Client: The target is a GNAT family N-acetyltransferase from Methylobacteriaceae: MDLDILDRPAALKVWHALPARFSPEHPARFASLREAIAAAGAFLADPALQPWITTAEGDLLPPVWIRTYLN

The starting antibody Fv, numbered sequentially along each chain, is: VH: EVQLVQSGAEVKKPGSSVKVSCKASGGTFSSNFFSWVRQAPGQGLEWMGVIMPVLDTTNYAQKFQGRVTITADESTSTAYMELSSLRSEDTAVYYCARLSPNSMALLYWGQGTLVTVSS VL: NFMLTQPHSVSESPGKTVTISCTRSSGGFSGDVIQWYQQRPGSAPTTVIYENSKRLSGVPDRFSGSIDSSSNSASLTISGLKTEDEADYYCQSYDFRGGASVFGGGTKLTVL

Folding the sequences together gives this model.
């Protein structure tokens, strides 16, 4: 991961795989991708939650990528 | 069990457009994340784009940028792919596929829609 | 962007084991995951392996997927080959930097 990209803004959106539990109405916005990735970690403990990150450049980081990065 | 049913085969003239539908059914959750992949006769799989409505995200392969439009109707779990300015090279089977909730993996595939572009 | 390279064809006898490789042209598989699709003649693709090593429900356990970081490659291994395994096999990964899925060129498996 390029260190300059980690300091750029990002948005975290958490959605549920199960429709009855799905309610992601507002993305959480972070000043840095580094902060967005760290925040996403809290959601990975619940297998029903799927944190996805969109970077300022439009890149899409899926839950499996975030889990790998944080390990 | 998730099923993806696509609209029927089409014969088109060069310069026209085609719109293929893909309806998802089955299962107990609604993942409206759809990708479109095509396969020209005798060739491999070619990714066209993805739509993730709940993430407000639509991405297209650069090759199709400007000619492809992918949309979704969340209330019917249906995705659409429209390809404009058709050429004979666009003759292919067009597949929709539904993504994993955790990755860009394609888990369930539609049956395919043959689009033939000829004069 | 990167490319995924597969052998054009592989063959092996019924009951034996075959391995199909998928080599990434640049960068590692760090965070990116590999899928494997099977396509029998005249049919739509079906997913056999997703997210490196997970089998889709209904796929026999004789299909397995693995990553070899030292060679920057992924492998689909099919043991106990059956004639019904004769198909084209495609690997795929998502290039998050380019915003695009990348498919390998496909490998024709012949069971002799």
């Amino acid at each position: 991961m390029d260190l300059d990209i980690l300091d750029r803004p990002a948005a975290l959106k958490v959605w549920h795989a199960l429709p009855a539990r799905f309610s992601p109405e507002h993305p959480a916005r972070f000043a840095s991708l580094r902060e967005a990735i760290a925040a996403a970690g809290a959601f990975l403990a619940d297998p029903a939650l799927q944190p996805w990150i969109t970077t300022a450049e439009g890149d899409l980081l899926p839950p499996v990528w975030i889990r790998t990065y944080l390990n | 069990e998730v099923q993806l049913v696509q609209s029927g085969a089409e014969v088109k003239k060069p310069g026209s457009s085609v719109k293929v539908s893909c309806k998802a059914s089955g299962g107990t959750f609604s993942s409206n994340f759809f990708s479109w992949v095509r396969q020209a006769p005798g060739q491999g799989l070619e990714w066209m784009g993805v739509i993730m409505p709940v993430l407000d995200t639509t991405n297209y392969a650069q090759k199709f940028q400007g000619r492809v439009t992918i949309t979704a109707d969340e209330s019917t779990s249906t995705a659409y792919m429209e390809l404009s300015s058709l050429r004979s090279e666009d003759t292919a089977v067009y597949y929709c596929a539904r993504l994993s909730p955790n990755s860009m993996a394609l888990l369930y595939w539609g049956q395919g829609t043959l689009v033939t572009v000829s004069s | 962007n990167f490319m995924l390279t597969q052998p054009h064809s592989v063959s092996e006898s019924p009951g034996k084991t075959v391995t199909i490789s998928c080599t990434r042209s640049s960068g590692g598989f760090s965070g990116d995951v590999i899928q494997w699709y099977q396509q029998r003649p005249g049919s739509a693709p079906t997913t056999v392996i997703y997210e490196n090593s997970k089998r889709l429900s209904g796929v026999p356990d004789r299909f397995s997927g693995s990553i070899d970081s030292s060679s920057n490659s992924a492998s689909l291994t099919i043991s106990g080959l059956k004639t019904e395994d004769e198909a084209d096999y495609y690997c795929q990964s998502y290039d998050f930097r380019g915003g695009a899925s990348v498919f390998g060129g496909g490998t024709k498996l012949t069971v002799l």

Consultant: All structures here are modeled, so every effect on binding is a prediction rather than a measurement.

Client: What happens with heavy-chain S30G and S103R?

Consultant: Predicted affinity falls sharply. In the parent, heavy-chain S30 grazes target A17 and S103 rests against target V64. The variant has no reliable pose. Arginine may be too bulky beside that valine, but its effect cannot be separated from the glycine's.

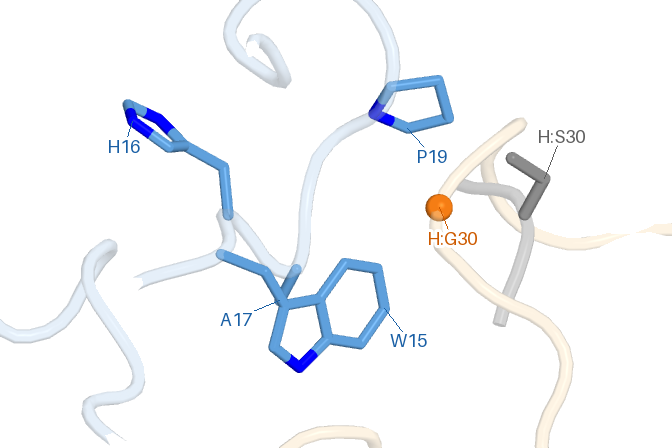
Heavy-chain S30G is overlaid on the parent's pose near target W15, A17 and P19, with the old side chain gray, the new residue orange and the target blue. Throughout, dashed lines are the polar contacts of just the one model drawn; only those that persist from model to model count as bonds in the text.

Client: What about heavy-chain M52V with M104W?

Consultant: Predicted binding is reduced. The parent's methionines lie against target L60 and W52, respectively, and the variant cannot be placed with confidence. Their flexible side chains may fit this hydrophobic surface better than a short valine and a rigid tryptophan.

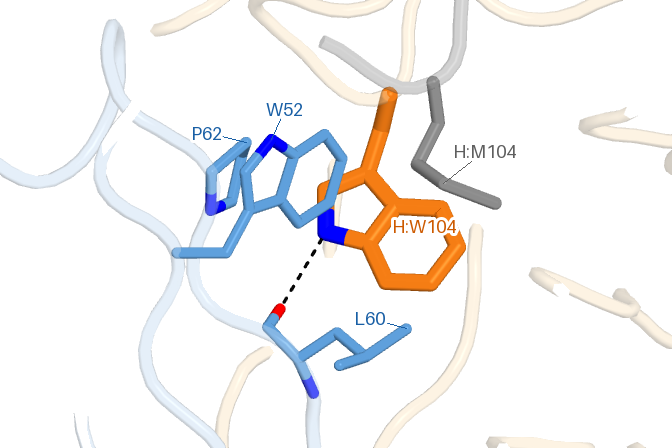
Heavy-chain M104W is shown with target W52, L60 and P62.

Client: And heavy-chain N102I with light-chain Y94F?

Consultant: There is a large fall in predicted affinity. Originally, heavy-chain N102 shares a backbone hydrogen bond with target V64, while light-chain Y94 skims target L60. With no trustworthy new pose, I can only suggest that branched isoleucine disturbs that bond or that the tyrosine hydroxyl matters.

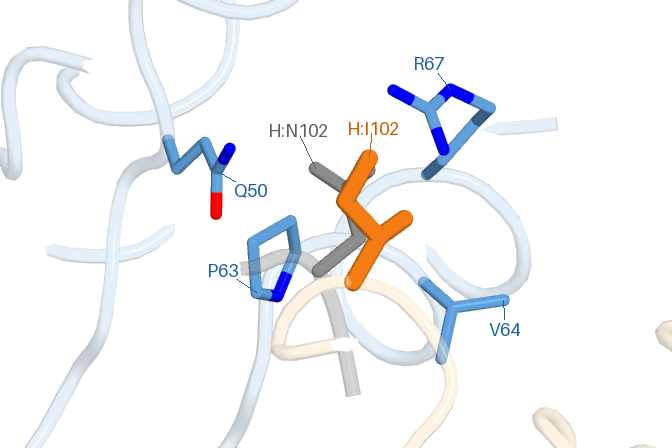
Heavy-chain N102I appears beside target Q50, P63, V64 and R67.

Client: How do heavy-chain F29L and S30N fare?

Consultant: Predicted binding is essentially unchanged, so the parent stays. In CDR-H1, position 29 gives up faint contact with target L18 and P19, while position 30 trades a brush with target A17 for packing on A20. Elsewhere, light-chain R97 gains a salt bridge to target D2 and light-chain F96 leaves target D59. These shifts may cancel.

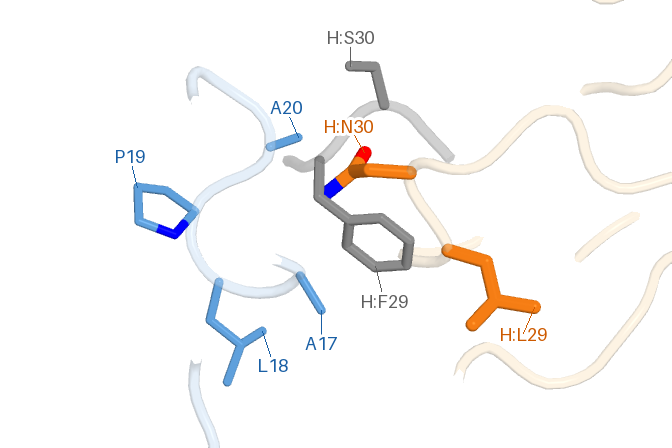
Heavy-chain F29L and S30N are drawn with target A17, L18, P19 and A20.

Client: What do heavy-chain S30Y and S103L do?

Consultant: They greatly reduce predicted binding. Larger side chains replace the serines next to target A17 and V64, and no dependable pose emerges. Both substitutions at heavy-chain 103 so far hint at limited room, though each comes with a mutation at 30.

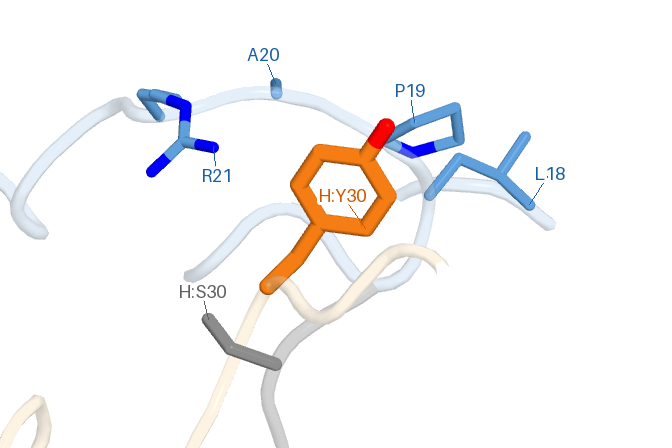
Heavy-chain S30Y is shown near target L18, P19, A20 and R21.

Client: What about heavy-chain S30N with N102Y?

Consultant: Predicted affinity rises, and this variant becomes the parent. Heavy-chain Y102, in CDR-H3, keeps the backbone bond to target V64, packs against target P63, V64 and R67, and hydrogen-bonds to R67. Tyrosine offers that helix both a broad ring and a polar tip. Heavy-chain N30 makes no lasting contact, so tyrosine is the likelier contributor, although no variant isolates it.

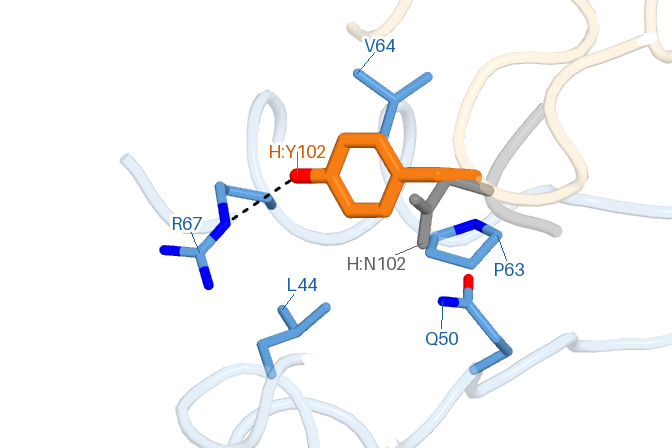
Heavy-chain N102Y appears with target Q50, P63, V64 and R67.

Client: And heavy-chain L55V on that parent?

Consultant: Predicted affinity falls. This CDR-H2 leucine touches target W15 and W52, whereas valine touches W52 and L60. Despite some new contacts elsewhere, heavy-chain P101 loses its hydrogen bond to target W52, and heavy-chain Y102 loses its bond to target R67 and its packing on V64. The shorter side chain may change how the antibody sits.

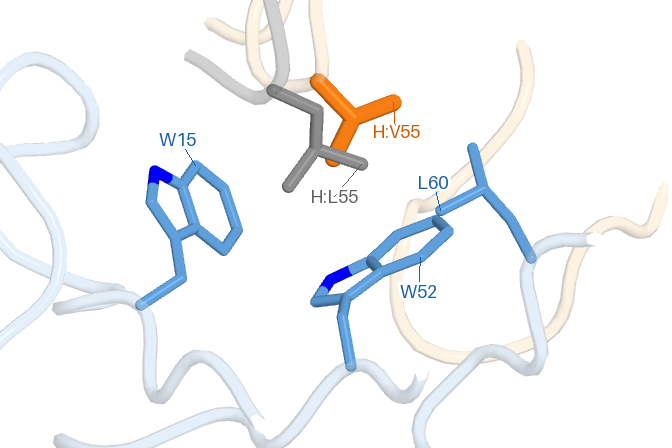
Heavy-chain L55V is drawn with target W15, W52 and L60.

Client: How about heavy-chain S31P with light-chain Y94H?

Consultant: That pair reduces predicted binding. Proline reaches target W15 where serine had no stable contact. However, the parent's light-chain Y94 hydrogen-bonds to the target L60 backbone and leans on P62, and histidine does neither. It may be too short to stand in for tyrosine.

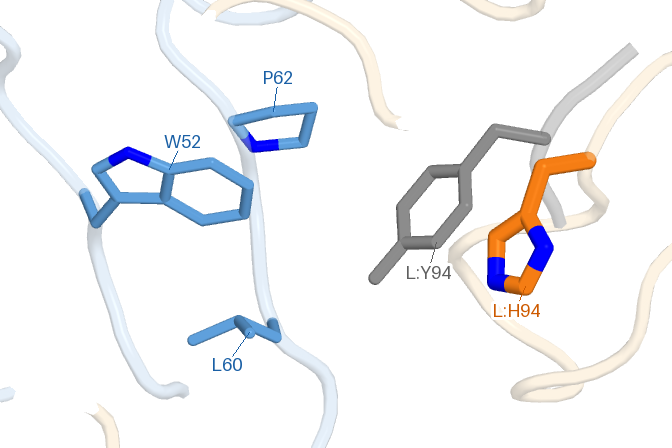
Light-chain Y94H is shown beside target W52, L60 and P62.

Client: What comes of heavy-chain P101T with light-chain A100R?

Consultant: Predicted binding is improved, and both mutations are carried forward. Heavy-chain T101 retains the backbone bond to target W52 and adds a hydrogen bond to target Q50, which proline's side chain cannot make. Light-chain 100 has no persistent target contact before or after. The new bond is a plausible explanation, but the two effects are not separated.

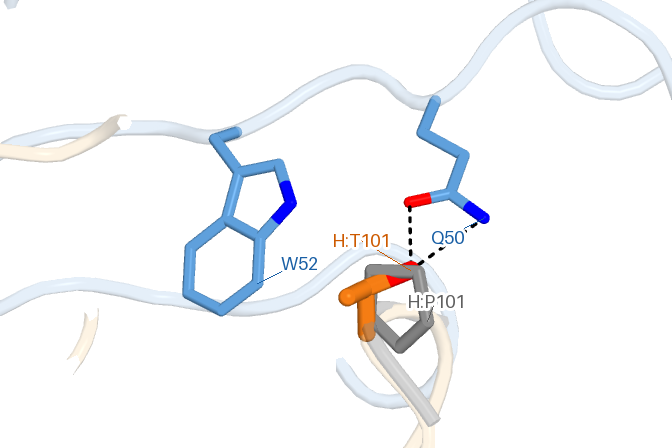
Heavy-chain P101T appears with target Q50 and W52.

Client: And heavy-chain S103V with light-chain S30K?

Consultant: Predicted affinity falls. Light-chain 30 goes from grazing target T68 to packing on Y69 and bonding to its backbone. But heavy-chain 103 loses target V64, heavy-chain Y102 stops packing there, and heavy-chain T101 and M104 lose contacts with target W52. The disturbance to CDR-H3 seems to outweigh the gains.

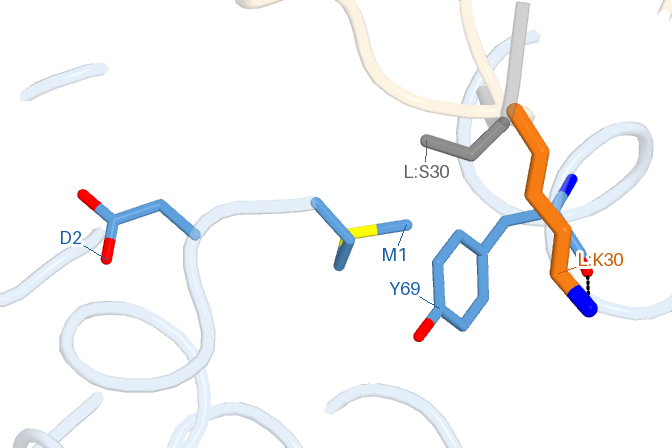
Light-chain S30K is drawn with target M1, D2 and Y69.

Client: What about light-chain V33F and R97Y?

Consultant: Predicted binding is severely reduced. In the parent, light-chain V33 sits against target V64, and light-chain R97 lightly touches the acidic target residues D2 and D59. The variant's placement is uncertain. Crowding by phenylalanine and loss of a useful positive charge are both possible causes.

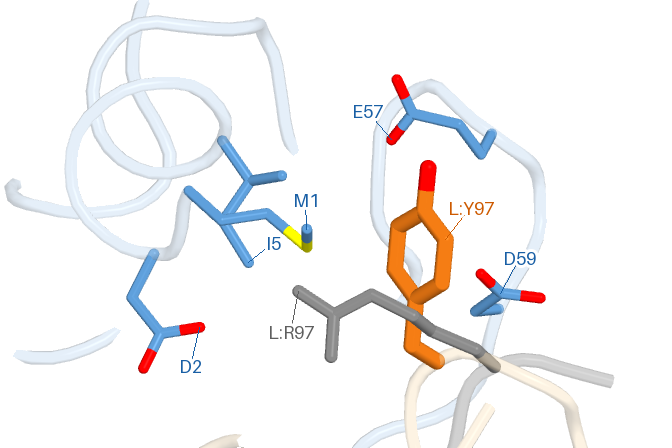
Light-chain R97Y is overlaid on the parent's pose near target D2, E57 and D59.

Client: How does light-chain F96H fare?

Consultant: Predicted affinity holds about level, and the parent is kept. Histidine preserves phenylalanine's contacts with target D59, L61 and W65, drops I5, and adds a backbone bond with L60. Either flat ring appears to suit this CDR-L3 position.

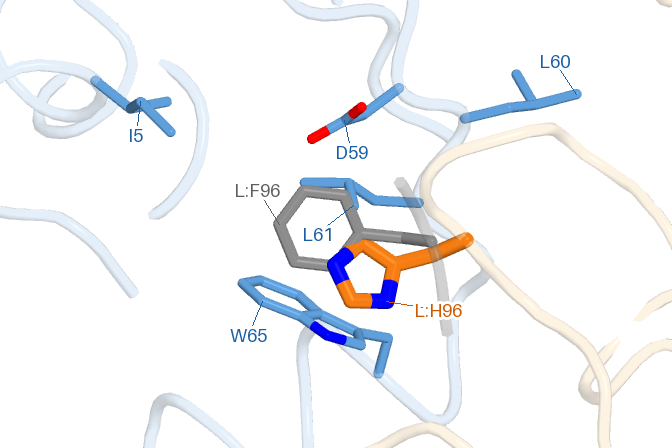
Light-chain F96H is shown among target I5, D59, L60, L61 and W65.

Client: And heavy-chain M52I with L55F?

Consultant: Predicted binding is about the same, so neither is adopted. Heavy-chain 52 exchanges packing on target W52 for a slight touch of L60. Heavy-chain 55 keeps target W52 and swaps W15 for K13 and L60. The larger ring may compensate for what the methionine supplied.

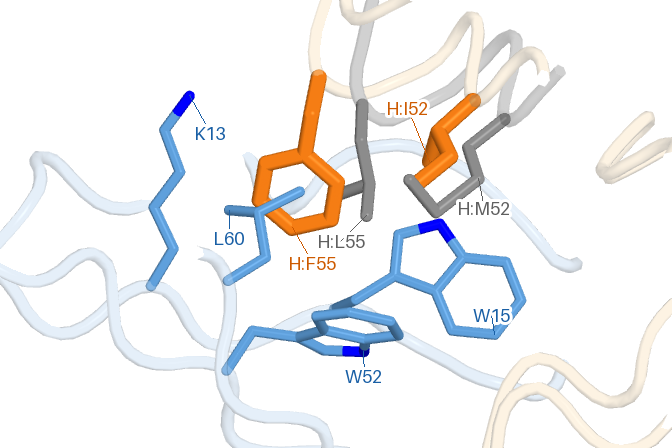
Heavy-chain M52I and L55F appear with target K13, W15, W52 and L60.

Client: What does light-chain F29S do?

Consultant: It improves predicted binding, giving a new parent. Phenylalanine has no steady target contact here in CDR-L1, whereas serine both hydrogen-bonds to and packs against target W65. The small polar residue may allow a closer approach. Light-chain V33 also gains target T68 and heavy-chain Y102 gains target Q50, although heavy-chain T101 loses its backbone bond to target W52.

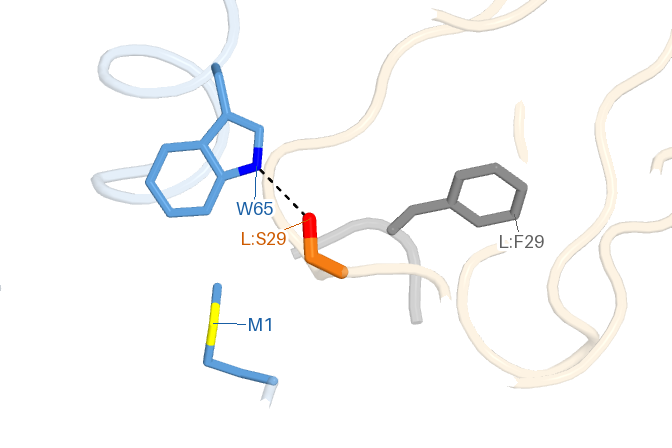
Light-chain F29S is shown near target M1 and W65, with the previous binder overlaid on the new pose.

Client: What about light-chain D32Y?

Consultant: Predicted affinity falls. Aspartate only skims target W65 and T68, and tyrosine skims only T68, so the cost may be indirect. Light-chain S29 loses its hydrogen bond to target W65, and light-chain V33 and F96 lose target T68 and I5, respectively. New heavy-chain contacts apparently do not make up for that.

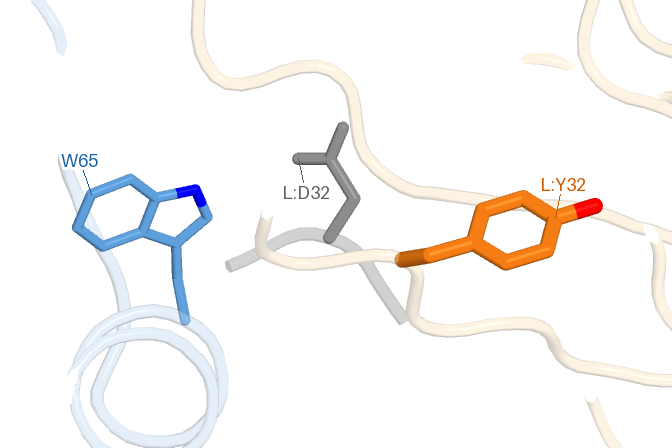
Light-chain D32Y is drawn beside target W65.

Client: And heavy-chain Y102R with light-chain E51V?

Consultant: Together they reduce predicted binding. Arginine bonds to the target P47 backbone but forfeits tyrosine's packing on target Q50, P63 and V64, along with the backbone bond to V64. Light-chain V51 still touches target V64 but cannot form glutamate's salt bridge with R67. Either loss could be responsible.

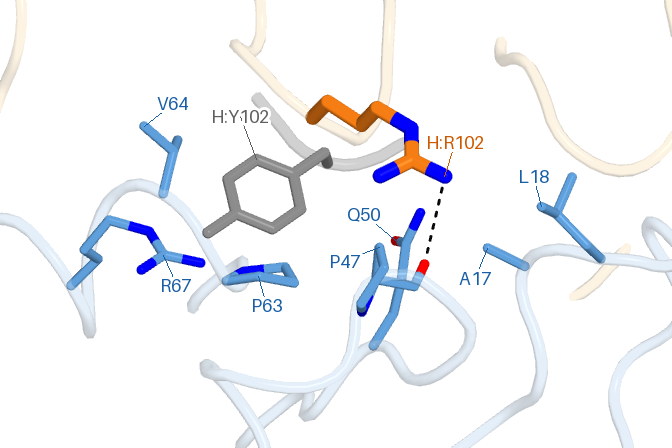
Heavy-chain Y102R appears with target P47, Q50, P63, V64 and R67.

Client: How does heavy-chain L55M fare?

Consultant: Predicted binding is practically unchanged, and leucine stays. Methionine keeps the contact with target W52 and adds F22 and L60, while heavy-chain T101 regains its backbone bond to target W52. The contacts do not explain why this brings no gain.

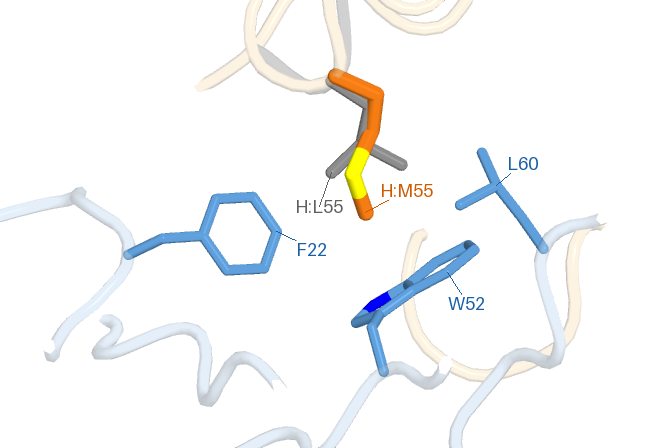
Heavy-chain L55M is shown with target F22, W52 and L60.

Client: Which design is best overall?

Consultant: The one carrying heavy-chain S30N, P101T and N102Y with light-chain F29S and A100R. Its predicted affinity is far above the starting design's, and its interface is modeled with confidence. Its sequence is: VH: EVQLVQSGAEVKKPGSSVKVSCKASGGTFNSNFFSWVRQAPGQGLEWMGVIMPVLDTTNYAQKFQGRVTITADESTSTAYMELSSLRSEDTAVYYCARLSTYSMALLYWGQGTLVTVSS VL: NFMLTQPHSVSESPGKTVTISCTRSSGGSSGDVIQWYQQRPGSAPTTVIYENSKRLSGVPDRFSGSIDSSSNSASLTISGLKTEDEADYYCQSYDFRGGRSVFGGGTKLTVL

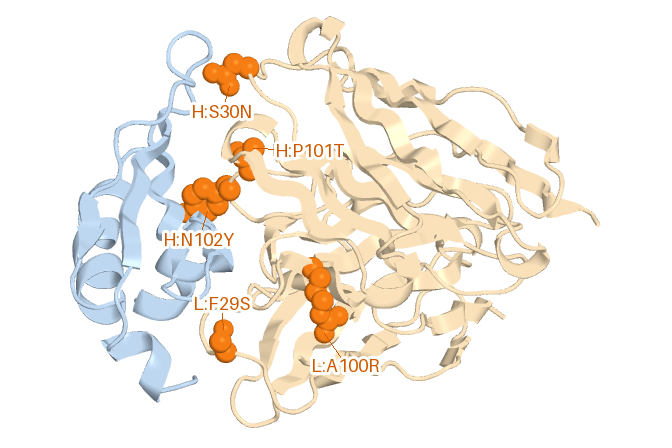
The final complex shows the target in pale blue and the binder in pale orange, with side chains that differ from the start as orange spheres.

Client: So what does this target want from a binder?

Consultant: The predictions favor hydrophobic cover for target W52 and F22, supplied by heavy-chain F33, V54, L55 and M104. At heavy-chain 55, methionine serves about as well as leucine, as does phenylalanine alongside M52I, while valine does worse.

Around target Q50 and the helix starting at P63, they favor packing combined with hydrogen bonds: threonine at heavy-chain 101, tyrosine at heavy-chain 102 and serine at light-chain 29. Of those three gains, only the serine's is isolated. They also favor keeping light-chain Y94 against the target L60 backbone, a flat ring at light-chain 96 over target L61 and W65, and acidic light-chain E51 opposite target R67.

They disfavor tyrosine at light-chain 32. On the evidence of paired mutations, they also disfavor isoleucine or arginine at heavy-chain 102, and larger side chains in place of heavy-chain S103 or light-chain V33, where compact residues appear to fit best against target V64.